# Tuning an antibody against a DUF503 protein

The starting design is an antibody Fv that lies across the beta strands of a DUF503 domain-containing protein from the Terrabacteria group, with its light chain reaching a helix. Every structure and binding outcome here is an in silico prediction, not a measurement.

Target: MVIGVCTLELSLPAATSLKDKRQVIKSLMARLRNEFNISVAEVGAQDQKQWAVVGVACVSSDRDYAHGLLSHVVNWVQHNRLDCDLADYQVQIM

Starting design: VH: QVQLVQSGAEVKKPGASVKVSCKASGYFFGASYINWMRQAPGQGLEWMGWIEVKEDEPTYADKFQGRVTFTLDTSISTAYMELSRLRSDDTAVYYCARSFLYVIGPYLTYWGQGTLVTVSS VL: DVVMTQSPLSLPVTLGQPASISCRSSQSLVDSNGGSNLHWYLQKPGQSPQLLIYLASDRQSGVPDRFSGSGSGTDFTLKISRVEAEDVGVYYCMQSIQLPWTFGQGTKLEIK

Backbone model:
């Protein structure tokens, strides 16, 4: 059994309040849950208006499958026009 | 894009101090450790310590304890390393590098370009 | 301190041929989560080091798939399936299981 973890560092340069940021991040997480069989939550920078750290997790019997799934999550975030930018990401298979 | 830009080369005399800056961009500065390494000419890499940016909490390798200080100016996303009582064997290229706070296991994802510090009489 | 030992220290390779670099630690690098805290860096001539492989086998974004890492416990290997001219430089392994973080001595890869 492997656990895939992906951390997404998101920049929200247009956000003017924590409320605005949280609305954008909640929408992103809901869309990710709809598109992929994953667990997702905001895990860092919760007090920042223009930054968020979102964690994504999956379970698999196959390391390559887990990595492929998380790579698709990253690609989806990069190519969907959200009110945020993907500044960086990290994928870890455990 | 994540980038770490270091201050320029320095020439110092024995007994002096040097302060190297490391300015980060392209990510939330508070989401990282800033690691400091050095590399003497023709030699390998040596970890000097790190600072947890969020908590402003430095950790120093024992070899450097008492001579090195890590500090931050979060308003400009900048970390500093100050090494005191310089000796000729402190001549090296000094690197800062980022490790991400919210992952398991620290690994050095992005490195600065390096700062040559030359200590000579 | 955890001692990291690389082999070989000098690695001349014919262009297009495979290369293999070994890294051995003085103690296990496996953490309580089962992760292997072993990372590989390449320092190209005149450049700062760059991350290639993290957690023994995970490839950093932008690193070509001809690079692969394997191993667990105390024995780790970096493989390059077909060496290219841009692969020249010094390869370092690093452990992050126990402070202070320590590096191997480096393996200088050259085209012969």
């Amino acid at each position: 059994m492997v656990i895939g973890v992906c951390t997404l560092e998101l920049s929200l340069p247009a956000a003017t309040s924590l409320k605005d940021k949280r609305q954008v991040i909640k929408s992103l997480m809901a869309r990710l849950r709809n598109e992929f069989n994953i667990s997702v939550a905001e895990v860092g920078a919760q007090d920042q208006k223009q930054w968020a750290v979102v964690g994504v997790a999956c379970v698999s019997s196959d390391r390559d499958y887990a990595h492929g799934l998380l790579s698709h999550v990253v690609n989806w975030v990069q190519h969907n026009r959200l009110d945020c930018d993907l500044a960086d990401y990290q994928v870890q298979i455990m | 894009q994540v980038q770490l830009v270091q201050s320029g080369a320095e020439v110092k005399k024995p007994g002096a101090s040097v302060k190297v800056s490391c300015k980060a961009s392209g990510y939330f500065f508070g989401a990282s450790y800033i690691n400091w390494m050095r590399q003497a000419p023709g030699q390998g890499l040596e970890w000097m310590g790190w600072i947890e940016v969020k908590e402003d909490e430095p950790t120093y390798a024992d070899k450097f304890q008492g001579r090195v200080t890590f500090t931050l100016d979060t308003s400009i996303s900048t970390a500093y390393m100050e090494l005191s009582r310089l000796r000729s064997d402190d001549t090296a290229v000094y690197y800062c590098a980022r490790s991400f706070l919210y992952v398991i296991g620290p690994y050095l994802t992005y490195w600065g370009q390096g700062t040559l510090v030359t200590v000579s009489s | 301190d955890v001692v990291m030992t690389q082999s070989p220290l000098s690695l001349p390779v014919t262009l297009g041929q495979p290369a293999s670099i070994s890294c051995r630690s003085s103690q296990s690098l496996v953490d309580s989560n089962g992760g292997s805290n072993l990372h590989w860096y390449l320092q190209k001539p005149g450049q700062s080091p760059q991350l290639l492989i993290y957690l023994a086998s995970d490839r950093q974004s932008g690193v070509p798939d001809r690079f692969s890492g394997s191993g667990s416990g105390t024995d780790f290997t970096l493989k390059i399936s077909r060496v290219e001219a841009e692969d020249v430089g010094v390869y370092y392994c690093m452990q992050s299981i126990q402070l202070p973080w320590t590096f191997g001595q480096g393996t200088k890869l050259e085209i012969k």

Antibody residues carry H: for the heavy chain or L: for the light chain, numbered sequentially along each. Target residues have no prefix.

CDR-H3 covers the strands. H:R98 forms salt bridges with E9 and D88, while H:F100, H:Y102, H:V103 and H:I104 rest on a surface that includes T7, V53, Q92 and M94. In CDR-H1, H:F28 nestles against A45, Q48 and W51. CDR-L2 meets the helix at R63.

Each candidate is compared with the parent, the best design so far, and its mutations carry forward only if it outperforms that parent.

## 1. H:I104V

With H:I104V in CDR-H3, the candidate underperforms the parent in silico. The isoleucine leans on M94 and makes a backbone hydrogen bond to Q92. Valine is one carbon shorter and may reach the methionine less well, but there is no reliable pose to confirm this.

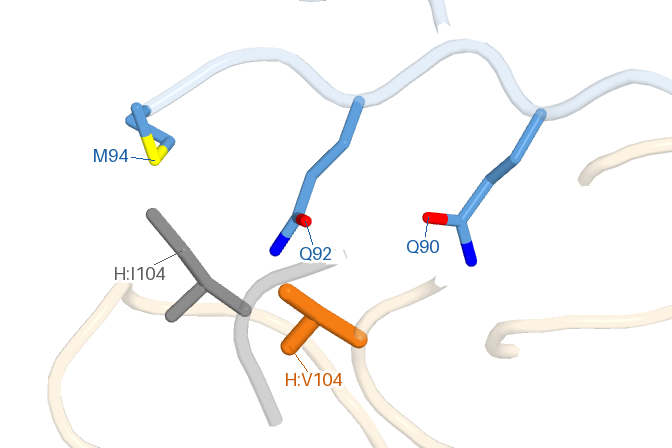
H:I104V near Q90, Q92 and M94, with the old side chain in gray, the new one in orange and target residues in blue. These views use one predicted model apiece and draw its polar contacts as dashes; a bond that most other predictions lack is treated as absent in the text.

## 2. H:G26F and H:Y27L

The CDR-H1 pair H:G26F and H:Y27L underperforms by a wide margin in silico. In the parent, H:G26 only grazes W51 and A87, and H:Y27 only grazes E9 and W51. Such light contacts do not explain the drop, and the candidate's placement is uncertain. These residues may instead help shape the loop.

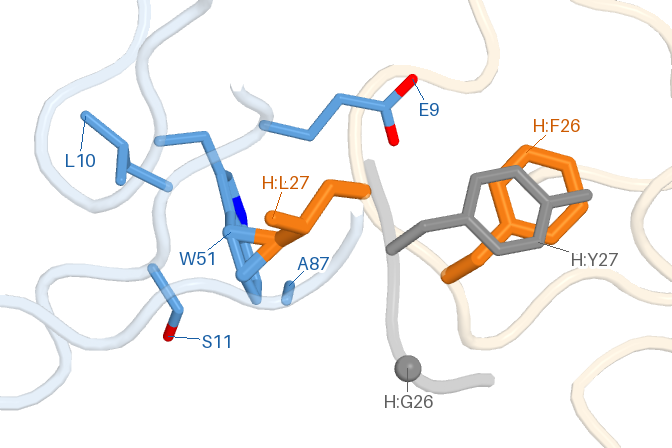
H:G26F and H:Y27L beside E9, W51 and A87.

## 3. H:Y102W

Enlarging a CDR-H3 ring with H:Y102W gives a candidate that heavily underperforms in silico. The tyrosine lies against G44 and V53, whereas the tryptophan cannot be placed with confidence. A target glycine lets a ring come close to the backbone, perhaps leaving little room for the wider indole.

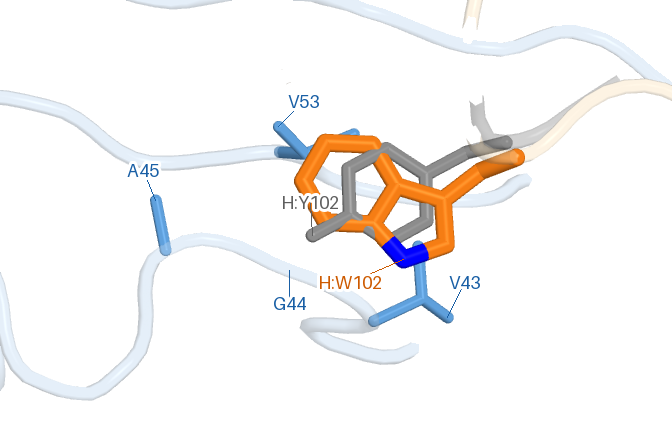
H:Y102W with V43, G44, A45 and V53.

## 4. H:F100Y and H:Y102F

Together, H:F100Y and H:Y102F greatly underperform the parent in silico. The original H:F100 touches T7, E9 and V53, with H:Y102 alongside on G44 and V53. The candidate adds a hydroxyl to one ring and removes it from the other, and yields no dependable pose. Crowding at the first site or lost polarity at the second could be responsible.

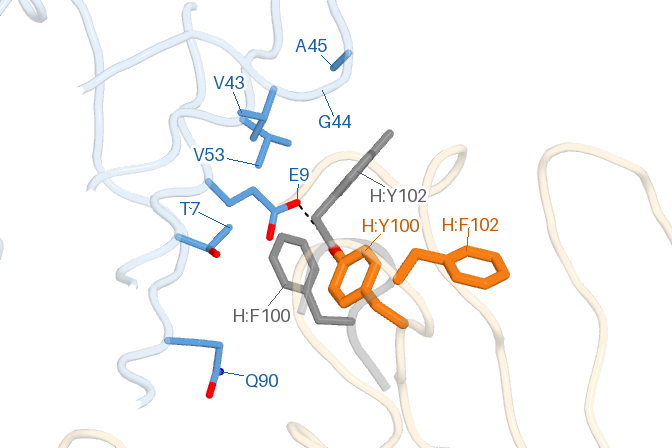
H:F100Y and H:Y102F near T7, E9, G44 and V53.

## 5. H:F28R

In silico, the CDR-H1 mutation H:F28R underperforms sharply. Phenylalanine offers a flat, nonpolar face to A45, Q48 and W51. Where arginine would settle is unclear, but a flexible, charged side chain is probably a poor substitute on this patch.

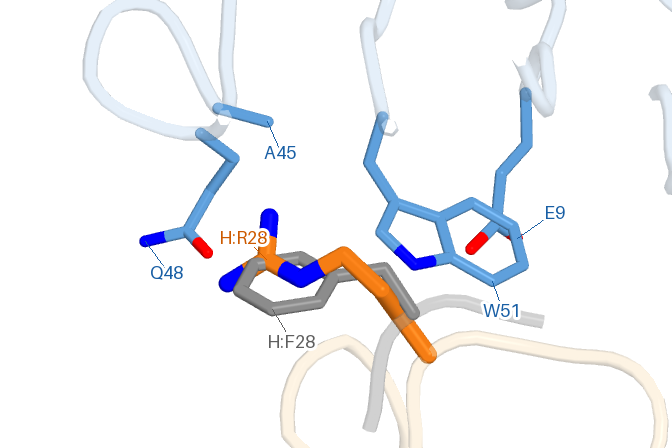
H:F28R among E9, A45, Q48 and W51.

## 6. H:F100A, L:G35V and L:S57L

Combining H:F100A, L:G35V and L:S57L produces a candidate that strongly outperforms in silico and becomes the parent. H:A100 gives up the ring's contacts with T7 and V53 and only brushes E9. Its neighbours now engage T7, H:Y102 through a backbone hydrogen bond and H:V103 through packing, which suggests that less bulk lets the loop settle onto the strand.

In CDR-L1, L:V35 reaches M94 where glycine has no lasting contact, and L:N33 joins it. In CDR-L2, L:L57 trades serine's hydrogen bond to R63 for packing against that arginine, whose long stem can accommodate a nonpolar partner. The gain cannot be assigned to any one mutation.

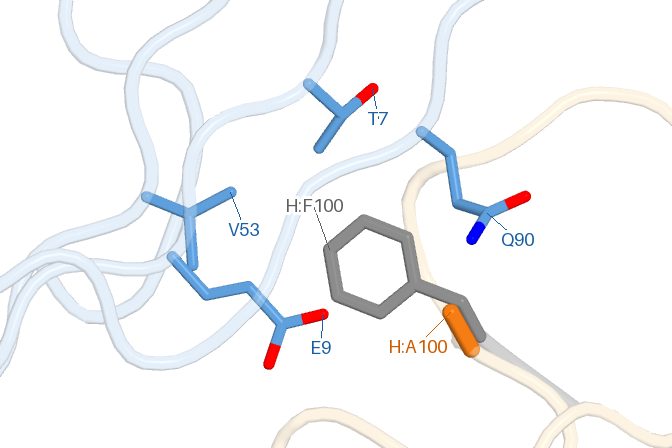
H:F100A with T7, E9, V53 and Q90.

## 7. H:F28Y and L:L57S

Pairing H:F28Y with the reversion L:L57S underperforms the new parent in silico. Tyrosine keeps the ring contacts with A45, Q48 and W51 and adds a hydrogen bond to Q48. Serine, however, hardly reaches R63. Losing the leucine's packing there is a plausible cost, though neither mutation is tested alone.

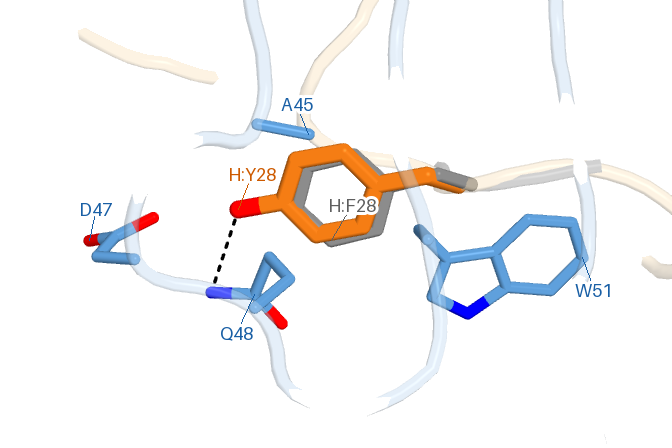
H:F28Y near A45, D47, Q48 and W51.

## 8. H:F28Y and H:I104Y

When H:F28Y comes with H:I104Y, the candidate outperforms in silico, and both mutations carry forward. H:Y28 again adds a hydrogen bond to Q48 while preserving the ring's packing. H:Y104 keeps isoleucine's backbone bond to Q92 and its contact with M94, although L:N33 loses touch with that methionine. The extra hydrogen bond may help, as may the generally favorable pairing of an aromatic ring with methionine sulfur.

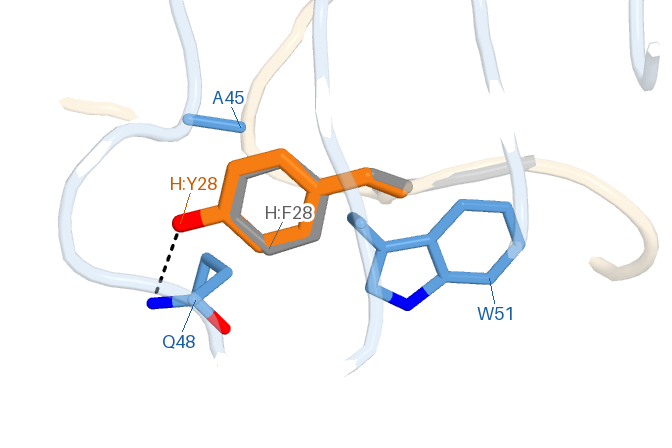
H:F28Y against A45, Q48 and W51.

## 9. H:G105Y

The single CDR-H3 mutation H:G105Y outperforms in silico and joins the parent. Glycine makes no consistent contact, but tyrosine lies against Q92 and M94 and forms a backbone hydrogen bond to Q92.

The surrounding loop adjusts too. H:A100 gains packing with Q90, H:Y102 with V43 and H:V103 with Q92, while H:V103 leaves T7 and H:Y107 lets go of Q90. The benefit probably comes from covering more of the strand around Q92.

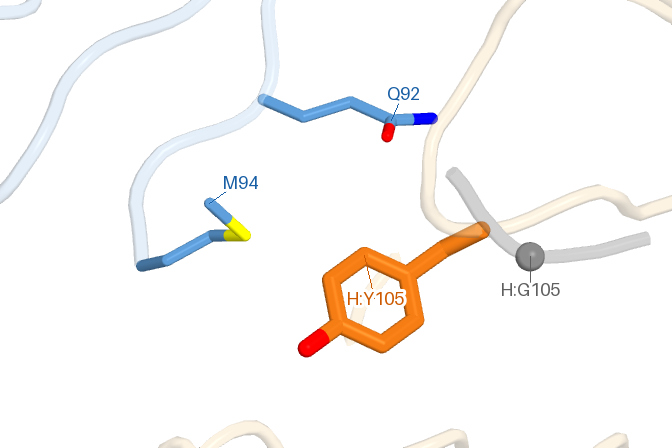
H:G105Y beside Q92 and M94.

## 10. H:G26Q, H:Y28N and H:R98Y

A candidate carrying H:G26Q, H:Y28N and H:R98Y underperforms severely in silico. H:Q26 finds no stable partner. H:N28 stays on W51 and hydrogen bonds to E9, but abandons A45 and Q48. H:Y98 replaces the salt bridges to E9 and D88 with a hydrogen bond to E9.

New contacts elsewhere, including a hydrogen bond from L:D58 to the target's histidine H67, do not compensate. Losing the ring at H:28, the charge at H:98 or both is the likely cause.

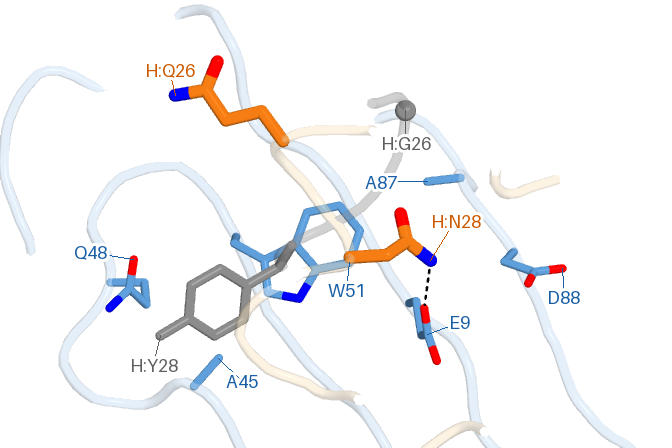
H:Y28N and H:G26Q near E9, Q48, W51 and A87.

## 11. H:Y28K, H:V103E and L:D58S

In silico, the trio H:Y28K, H:V103E and L:D58S underperforms by a long way. It removes the ring beside W51, puts a charge where valine meets Q90 and Q92, and takes away the acid that pairs with R63. Any of these could hurt, and the predicted complex is too uncertain to show what replaces them.

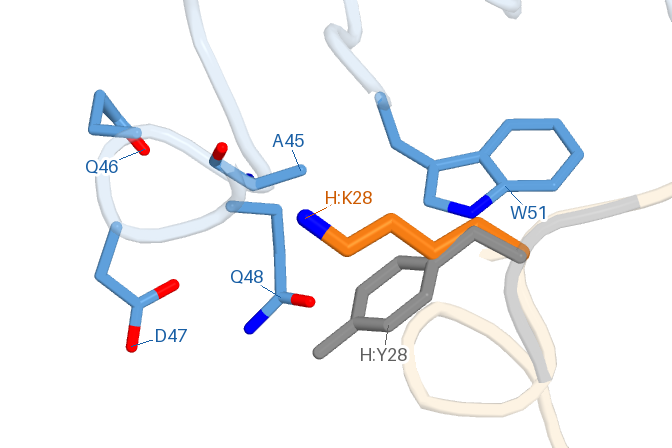
H:Y28K laid onto the parent's pose, near A45, Q48 and W51.

## 12. H:V103Q and H:Y104R

With H:V103Q and H:Y104R, the candidate roughly matches the parent in silico and is not kept. Glutamine retains valine's contact with Q90, touches T7 and hydrogen bonds to Q92. Arginine preserves both the backbone bond to Q92 and the packing on M94, suggesting that reach matters more than aromaticity at H:104.

H:Y107 and L:Y54 gain hydrogen bonds, while H:Y102 loses its bond to T7 and H:A100 comes off Q90. These changes may cancel out.

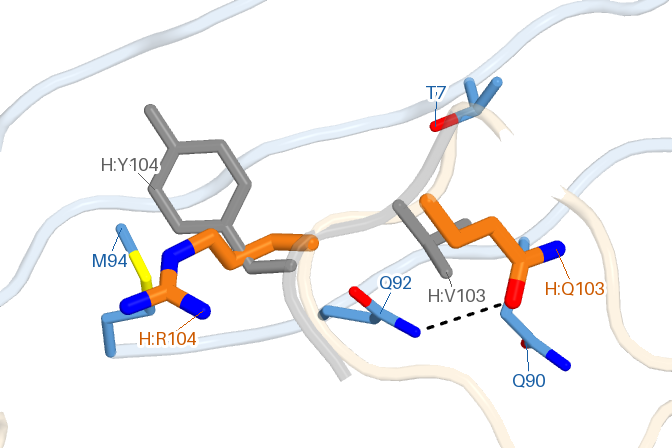
H:V103Q and H:Y104R with T7, Q90, Q92 and M94.

## 13. L:S61I

The CDR-L2 mutation L:S61I comes out about level in silico, so the parent stays. Serine's hydrogen bond to Y89 gives way to isoleucine packing on the same residue. Tyrosine offers both a hydroxyl and a ring, and either kind of contact seems to serve.

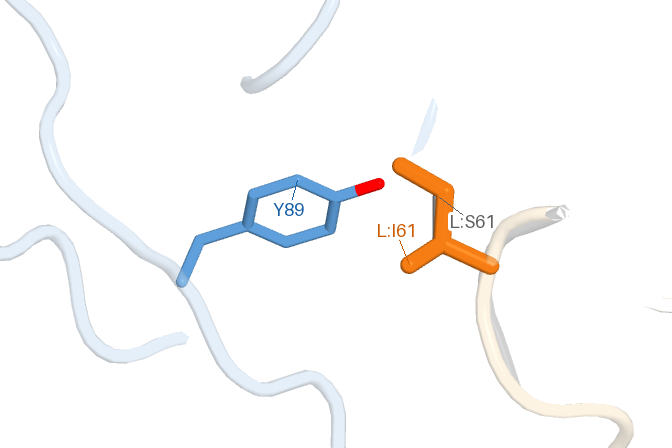
L:S61I next to Y89.

## 14. H:A31M and H:Y110N

Introducing H:A31M and H:Y110N makes the candidate underperform in silico. In CDR-H1, methionine merely skims V53, just as alanine does. In CDR-H3, tyrosine both rests on D88 and hydrogen bonds to it, while the shorter asparagine scarcely reaches it. That loss is the likelier explanation.

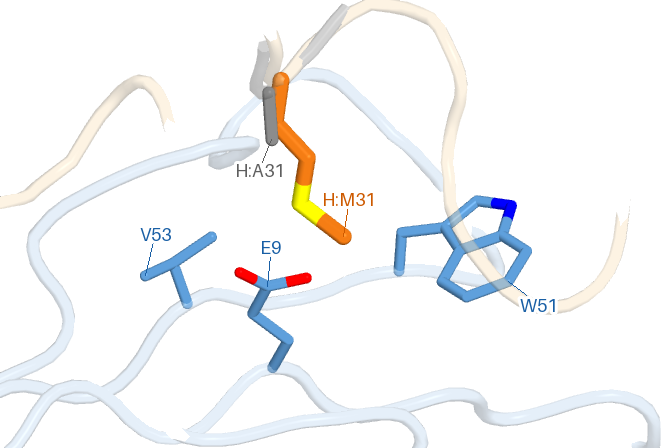
H:A31M near E9, W51 and V53.

## 15. H:G26Y, H:Y27L and H:Y28K

The adjacent mutations H:G26Y, H:Y27L and H:Y28K greatly underperform in silico. H:Y26 and H:L27 turn glancing contacts into packing on A87 and W51, respectively, but H:K28 loses the tyrosine's hold on A45, Q48 and W51. CDR-H3 also shifts, with H:Y102 leaving V43 and H:V103 trading Q92 for T7. Extra packing nearby apparently cannot replace the ring at H:28.

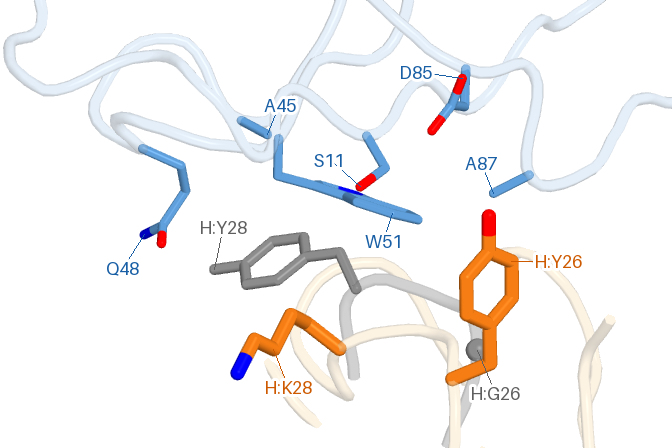
H:Y28K and H:G26Y among A45, Q48, W51 and A87.

## The best design

Candidate 9 is the best overall. It far outperforms the starting design in silico and has a confidently predicted interface. It carries H:F28Y, H:F100A, H:I104Y, H:G105Y, L:G35V and L:S57L.

Final design: VH: QVQLVQSGAEVKKPGASVKVSCKASGYYFGASYINWMRQAPGQGLEWMGWIEVKEDEPTYADKFQGRVTFTLDTSISTAYMELSRLRSDDTAVYYCARSALYVYYPYLTYWGQGTLVTVSS VL: DVVMTQSPLSLPVTLGQPASISCRSSQSLVDSNGVSNLHWYLQKPGQSPQLLIYLALDRQSGVPDRFSGSGSGTDFTLKISRVEAEDVGVYYCMQSIQLPWTFGQGTKLEIK

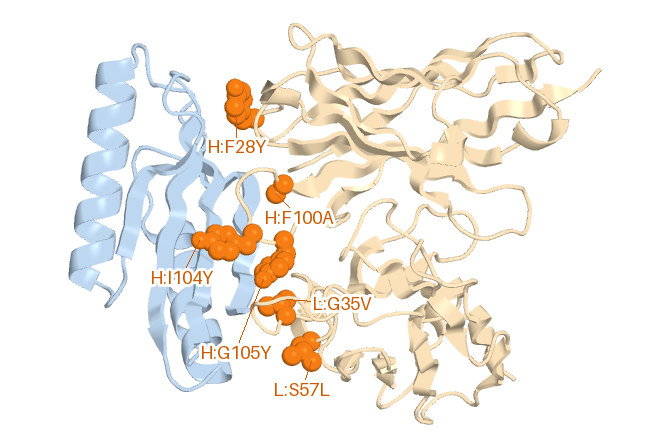
The whole final complex, with the target in pale blue, the antibody in pale orange and side chains that differ from the start as orange spheres.

## What this target wants

The predictions favor an aromatic ring at H:28 against A45, Q48 and W51, and tyrosine at H:102 over G44 and V53. They also favor covering Q92 and M94 with backbone hydrogen bonds and sizeable side chains at H:104 and H:105. Tyrosine at H:105 is the only gain traced to a single mutation.

Evidence from combined mutations supports a small residue at H:100 and nonpolar side chains at L:35 and L:57. It also supports keeping H:R98 and H:Y110 at the acidic patch of E9 and D88, and L:D58 opposite R63. L:61 accepts serine or isoleucine, and H:103 tolerates glutamine, at least alongside H:R104.

For predicted binding, avoid replacing the H:28 ring with a charged or small polar residue, enlarging H:102 to tryptophan or shortening H:104 to valine. Treat H:G26 and H:Y27 cautiously as well, since every candidate that alters either one underperforms.